Q: The target is a bacterial N-acetyltransferase, possibly just one domain of it: MIEQGLTAYNAAFGPTAARRPLAVLVRDGAGAALGGVTAYTDRGWLYLDCFWLPDDLRRGGWGSRVLGAAEAEALRRGCRHARLYTYSFQARGFYERHGYTVFGVLEGFPPGHSQIWMRKDLEG

The starting binder is a nanobody of 116 residues: QVQLQESGGGLVQAGGSLRLSCVASGRPISLMLTVWFRQAPGKERKFVAAIWKGRTFYAESVKGRFTISRDNAKNTVHLQMNSLKPEDTAVYYCHSAFPNGLYGYWGKGTQVTVSS

The predicted pose of the binder on its target:
Amino acid sequence: MIEQGLTAYNAAFGPTAARRPLAVLVRDGAGAALGGVTAYTDRGWLYLDCFWLPDDLRRGGWGSRVLGAAEAEALRRGCRHARLYTYSFQARGFYERHGYTVFGVLEGFPPGHSQIWMRKDLEG
Amino acid sequence: QVQLQESGGGLVQAGGSLRLSCVASGRPISLMLTVWFRQAPGKERKFVAAIWKGRTFYAESVKGRFTISRDNAKNTVHLQMNSLKPEDTAVYYCHSAFPNGLYGYWGKGTQVTVSS
């Protein structure tokens, strides 16, 4: 269910010859998608596009598992770098704990807050 | 920090229309992926429609009948539901998330009941 929405969204932004879509989904026992990440790999970089999990999965380490699976697939494809953006009122600490560092900040977007761009060198 | 409030549900006869609203407070909805889900009693939550940066997506069962849109000035996402059928009966939830924010926000839901 959520998978259909996320898949259609990624297709609507149009692939290039260098971009390869990537998704890691968390599913319940009946196969219904509960959350996950959509991403692309492009010229050696993993770009995390949209990463979310339902609140009831907070306690299982699912964020770390999903992120790790996306990074592992990117490594398998030959990527050595990852990047994303998030907002100053969001999960910056989560990404920092997983080896991401800030490389850019757009202050005042939205007003009173910042858009924060982060990167990580993947092991390889 | 973000609160979502759905409204616009109710009882309607088959063939009728309803317009659901999801009003966000605390943060601009224009920066978020917003998804409408629905859940019939005893059933799992199912995707209905989504909007992200002006792009819209729909479940096959509602294409042509439902339209999702966003009003940034009112910090609101709408779901226009036309040609309603009894199988559209469900609690409709809005869910919004920021890119890479890990977890999103849910509204409390609004009941839609379509009588035959």

What is the site like?

A: It spans strands, helices and loops, mixing aromatic and charged side chains. Numbering is sequential along each chain, without an antibody scheme. All structures and outcomes here are computed rather than measured, so real binding may differ.

Q: The starting design has no reliable pose, so its contacts are unknown. Does swapping binder Tyr103 to Phe, in CDR3, do anything to binding?

A: Not really; removing the hydroxyl is predicted to be neutral. The pose stays uncertain, and the start remains the parent sequence, the design to beat.

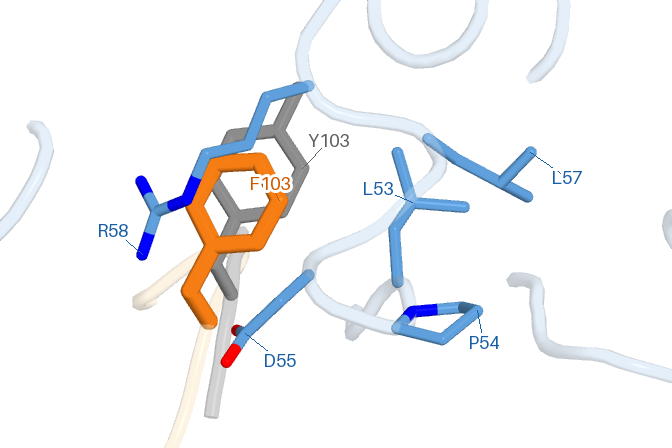
Tyr103 to Phe beside target Leu53, Pro54 and Asp55, with the old side chain gray, the new one orange and target residues blue. Here and below, any dashes link polar atoms that lie close in one sampled model; a bond that most other predictions lack is treated as absent in the text.

Q: Should binder Asn100 to Leu, also in CDR3, be avoided?

A: Yes, predicted binding drops. Neither design has a dependable pose, so contacts cannot explain why.

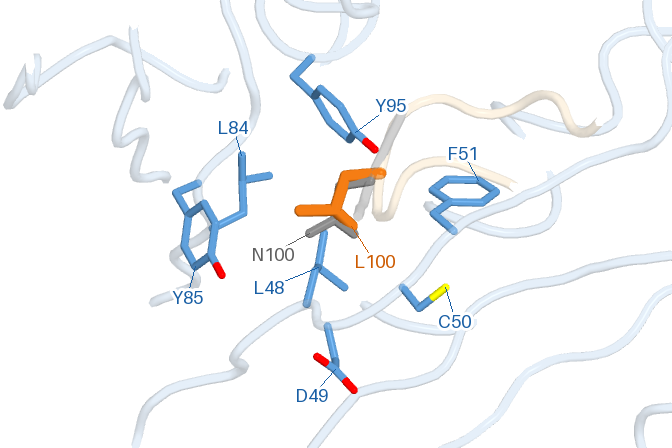
Asn100 to Leu, with target Leu48, Phe51 and Tyr85.

Q: Gain, loss or no change from binder Gly104 to Asn, in the same loop?

A: No change is predicted, and the binder's placement is still unresolved.

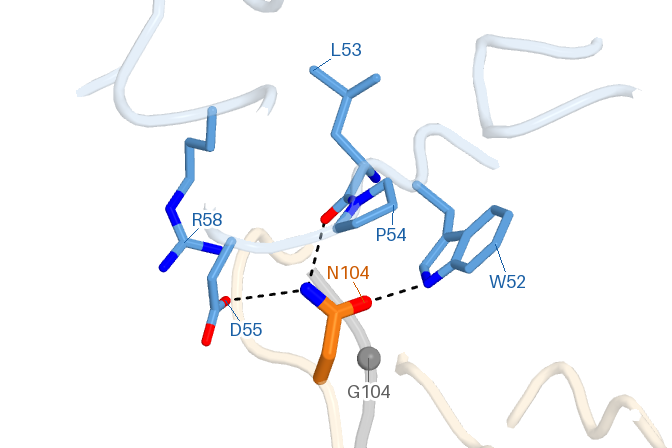
Gly104 to Asn, with target Trp52, Pro54 and Asp55.

Q: Consider binder Trp52 to Arg in CDR2, with Gly101 to Asp and Leu102 to Arg in CDR3. Does this variant raise, lower or preserve binding?

A: It raises predicted binding and becomes the parent sequence, now with a defined pose. Binder Arg52 forms a salt bridge with target Asp49, hydrogen-bonds to its backbone and rests against Cys50. Binder Asp101 hydrogen-bonds to target Ser88 and touches Ala91. Binder Arg102 pairs its backbone with those of target Phe51 and Leu53 and lies against Phe51 and Phe94, though near the like charge of Arg97. These polar bonds probably help position the loops, but no swap can take the credit alone.

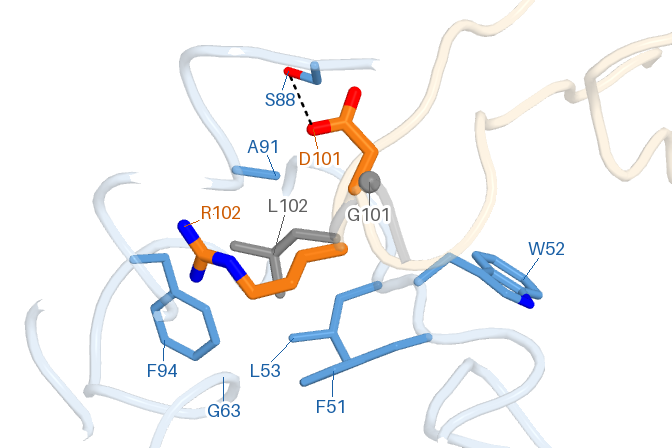
Leu102 to Arg and Gly101 to Asp, with target Phe51, Ser88 and Phe94.

Q: Binder Leu33, in CDR1, touches target Cys50 and Trp52. Should I expect a boost from Leu33 to Pro, together with the reversions Asp101 to Gly and Arg102 to Leu?

A: No, expect a decline, and the pose becomes uncertain again. Proline may distort CDR1, or the CDR3 side chains may be missed; the effects cannot be separated.

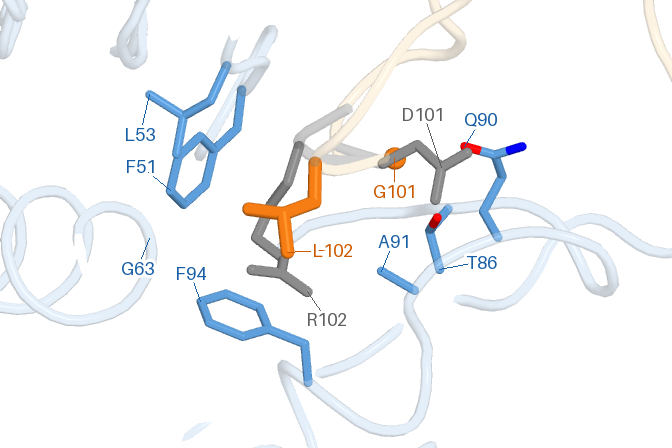
Arg102 to Leu and Asp101 to Gly, with target Phe51, Ala91 and Phe94.

Q: In CDR1, binder Leu31 lies against target Tyr87 and Pro110, while binder Arg55 in CDR2 has no lasting partner. Do Leu31 to Asn, Leu33 to Ala and Arg55 to Lys together affect binding?

A: Yes, they weaken predicted binding greatly, leaving no clear pose. Losing the leucines' hydrophobic packing is a plausible cause.

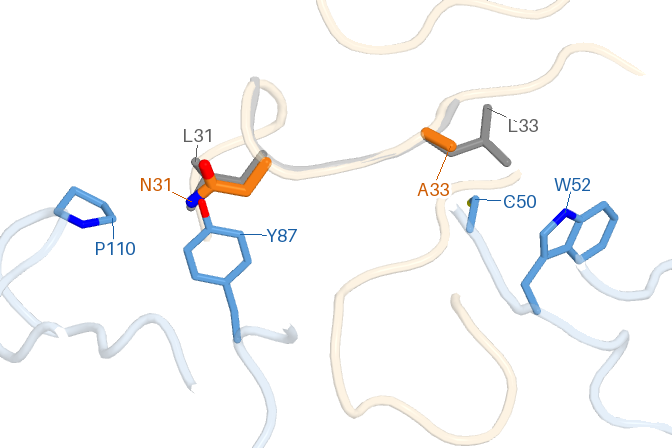
Leu33 to Ala and Leu31 to Asn, laid onto the parent's pose, with target Cys50, Trp52, Tyr87 and Pro110.

Q: Binder Pro99, in CDR3, sits against target Tyr85 and Tyr87, and its backbone hydrogen-bonds to Thr86. Should Pro99 to Ile be avoided?

A: Yes, modelled binding drops sharply and the pose is in doubt. Isoleucine is hydrophobic too, so proline's ring shape or backbone restraint probably matters.

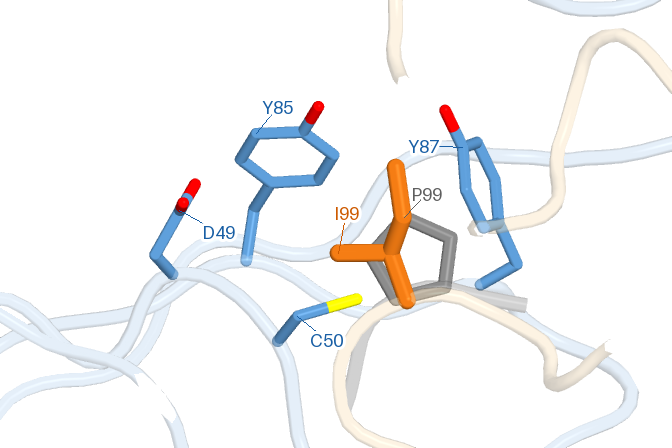
Pro99 to Ile, with target Tyr85 and Tyr87.

Q: Binder Asn100 hydrogen-bonds to the backbones of target Leu48, Phe51 and Tyr85, and also contacts Leu84 and Tyr95. Gain, loss or no change from Asn100 to Ser?

A: A large predicted loss, with no settled pose. Serine is probably too short to bridge those backbone groups. The earlier leucine also lacks the amide, which fits a need for both reach and hydrogen bonding.

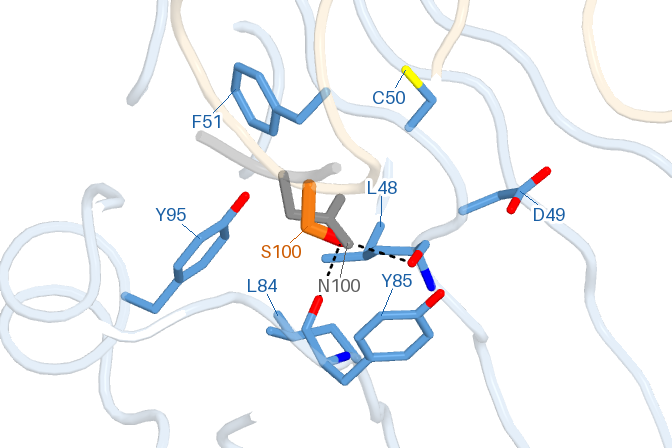
Asn100 to Ser, with target Leu48, Phe51, Tyr85 and Tyr95.

Q: Consider Leu31 to Arg, Asn100 to Ser and Arg102 to Lys, all at binder positions that touch target aromatic rings. Is binding raised, lowered or preserved?

A: It is predicted to be much lower, and no trustworthy pose remains. Ser100 alone causes a large loss, so this says little about the other swaps.

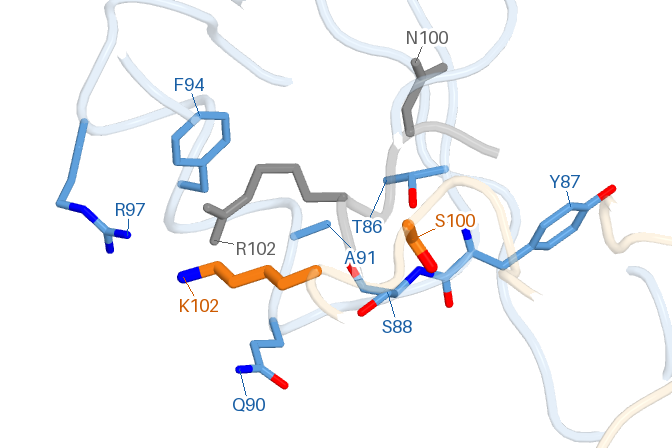
Asn100 to Ser and Arg102 to Lys, laid onto the parent's pose, with target Thr86, Phe94 and Arg97.

Q: Should I expect Arg55 to Lys alone, at that unengaged binder position, to boost binding?

A: No, expect no change. Lysine finds no steady partner either, which points to the leucine swaps as the trouble in the earlier variant containing it.

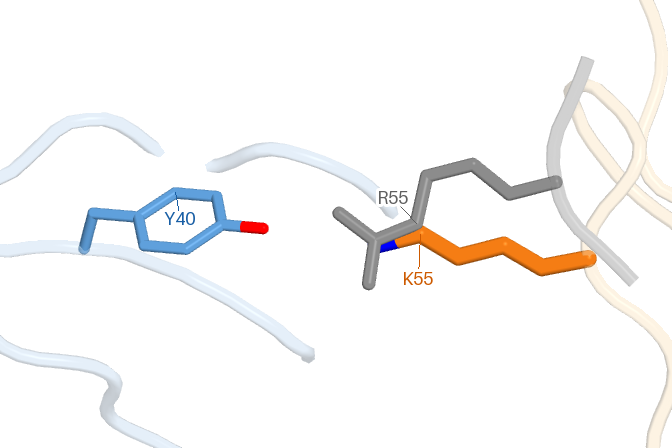
Arg55 to Lys, with target Tyr40.

Q: Does binder Pro99 to Lys, beside target Tyr85 and Tyr87, do anything to binding?

A: Yes, it weakens computed binding and unsettles the pose. As with isoleucine, the loop may miss proline's compact, rigid ring.

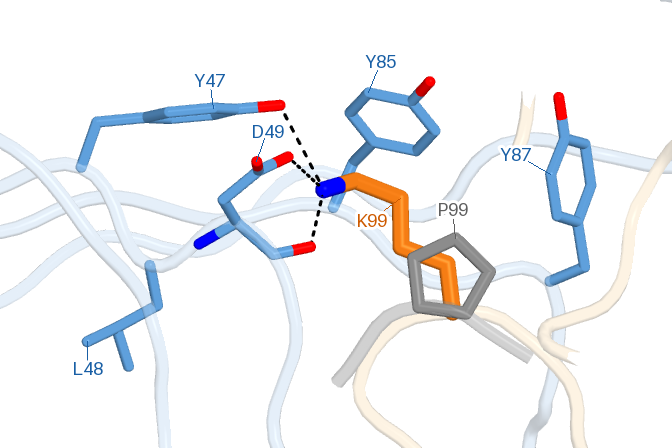
Pro99 to Lys, with target Asp49, Tyr85 and Tyr87.

Q: Binder Pro28, in CDR1, touches target His113. Should a variant combining Pro28 to Arg, Leu31 to Ser and Arg52 to Thr be avoided?

A: Yes, predicted binding falls steeply, without a reliable pose. Threonine cannot keep the salt bridge to target Asp49, and serine offers Tyr87 and Pro110 little surface, but any of the swaps could contribute.

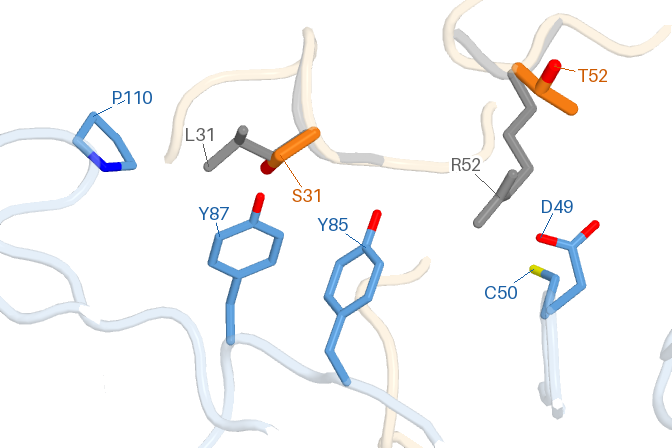
Arg52 to Thr and Leu31 to Ser, laid onto the parent's pose, with target Asp49, Tyr87 and Pro110.

Q: Binder Arg102 lies against target Phe51 and Phe94. Gain, loss or no change from Arg102 to Lys alone?

A: A predicted loss, and the pose becomes unclear. Positive charge seems insufficient; arginine's flat guanidinium group may suit these aromatic neighbours better.

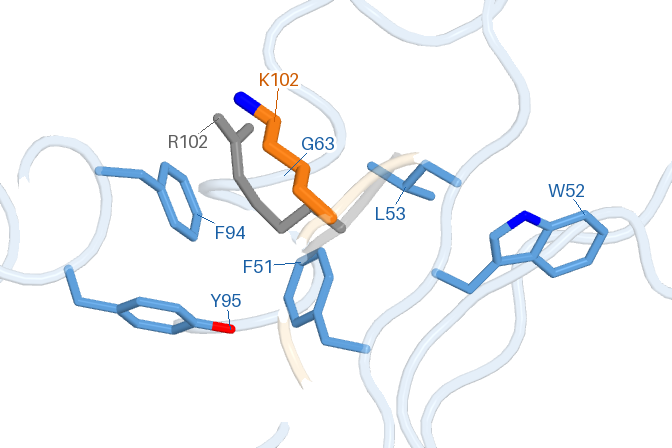
Arg102 to Lys, with target Phe51, Leu53 and Phe94.

Q: Consider binder Gly104 to Leu, where glycine only grazes target Asp55. Does it raise, lower or preserve binding?

A: It lowers predicted binding greatly, and the binder has no firm placement. Leucine may crowd the interface or strain the loop. Asparagine is neutral here only in the starting design, which has no defined pose to disturb.

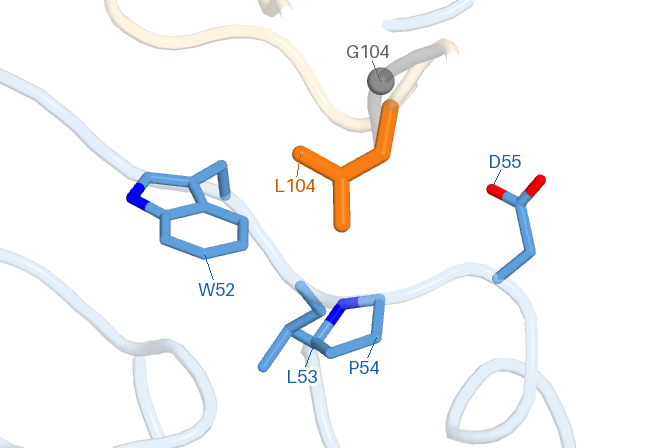
Gly104 to Leu, laid onto the parent's pose, with target Trp52, Pro54 and Asp55.

Q: Should I expect binder Pro28 to Val, next to target His113, to boost binding?

A: Yes, a boost is predicted, and this variant becomes the parent sequence. Val28 rests on target Pro110, while target His113 loses contact with binder Arg27 and gains binder Phe98. Replacing proline may let CDR1 settle differently while keeping a small hydrophobic side chain.

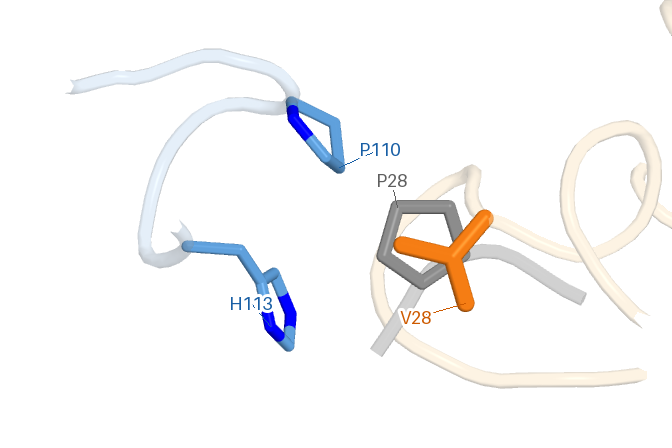
Pro28 to Val, with target Pro110 and His113.

Q: Binder Phe98, in CDR3, now touches target Tyr87 and His113. Does Phe98 to Asn make any difference?

A: Yes, modelled binding is far weaker and the pose is no longer dependable. A small polar amide probably cannot replace the packing between rings.

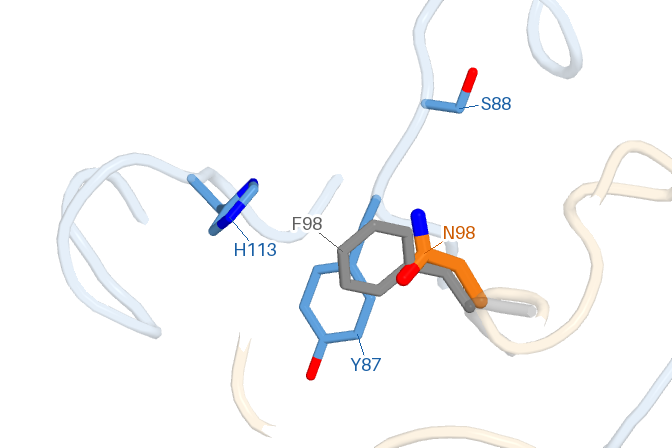
Phe98 to Asn, with target Tyr87, Ser88 and His113.

Q: Binder Tyr103 lies along target Leu53, Pro54, Asp55 and Arg58. Should Tyr103 to Leu be avoided?

A: No, it boosts predicted binding greatly and joins the parent sequence. Leu103 meets target Leu57. Binder Leu33 leaves target Cys50 and, along with binder Val35, rests on target Trp52, while binder Glu44 gains a salt bridge to target Arg59. A smaller, nonaromatic side chain may let the whole face seat better, which fits phenylalanine's lack of effect in the starting design.

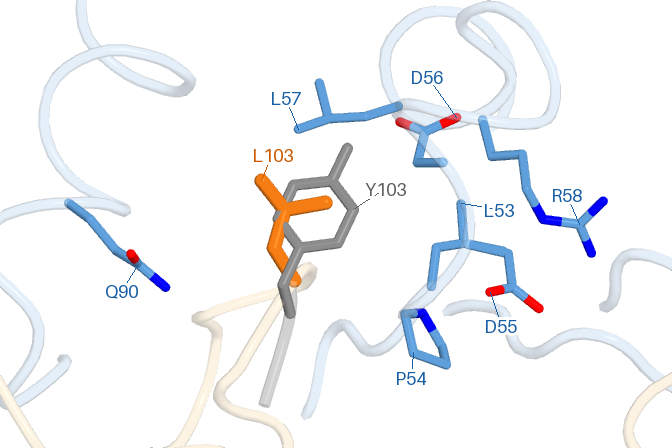
Tyr103 to Leu, with target Leu53, Pro54, Leu57 and Arg58.

Q: Binder Arg55 still has no steady contact. Gain, loss or no change from Arg55 to Glu?

A: No change is predicted, so the parent sequence keeps arginine. Glutamate is equally unengaged, which probably explains why reversing the charge matters so little.

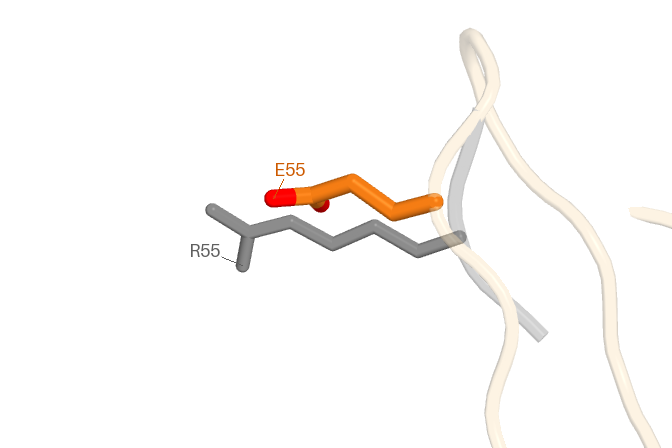
Arg55 to Glu, with no target residue close enough to draw.

Q: Which design is best overall?

A: The one carrying Pro28 to Val, Trp52 to Arg, Gly101 to Asp, Leu102 to Arg and Tyr103 to Leu. It is predicted to bind far better than the start, with moderate confidence in its interface. Its sequence is: QVQLQESGGGLVQAGGSLRLSCVASGRVISLMLTVWFRQAPGKERKFVAAIRKGRTFYAESVKGRFTISRDNAKNTVHLQMNSLKPEDTAVYYCHSAFPNDRLGYWGKGTQVTVSS

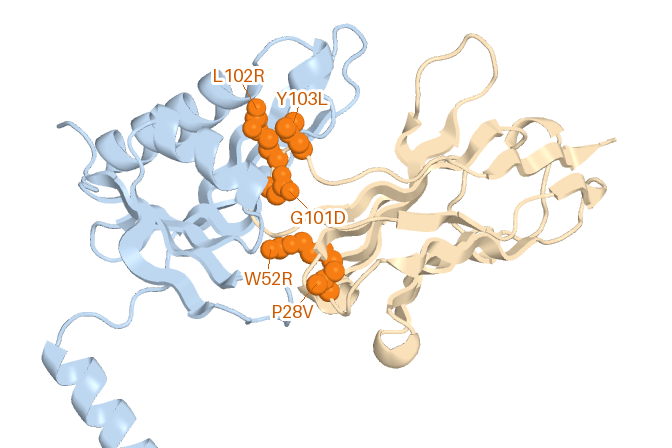
The final complex, with the target pale blue, the binder pale orange and side chains that differ from the start as orange spheres.

Q: What does this target want from a binder?

A: The predictions favor a CDR3 that hydrogen-bonds to the target's backbone among its aromatic rings. That means an aromatic Phe98, a rigid Pro99, the amide of Asn100, arginine rather than lysine at 102, an aliphatic Leu103 and a tiny Gly104. Binder Asp101 bonds to target Ser88 and Gln90, though its own contribution is never isolated.

Around that core, they favor hydrophobic CDR1 residues: Val28 and Leu31 by target Pro110, and Leu33 and Val35 on target Trp52. Complementary charges complete the modelled interface, with binder Arg52 and Lys53 meeting target Asp49, binder Arg45 meeting Asp55, binder Arg102 meeting Asp56 and binder Glu44 meeting Arg59.

The predictions argue against replacing binder residues 98 to 100, adding bulk at 104 or, less certainly, giving up the CDR1 leucines. Binder position 55 appears to accept either charge.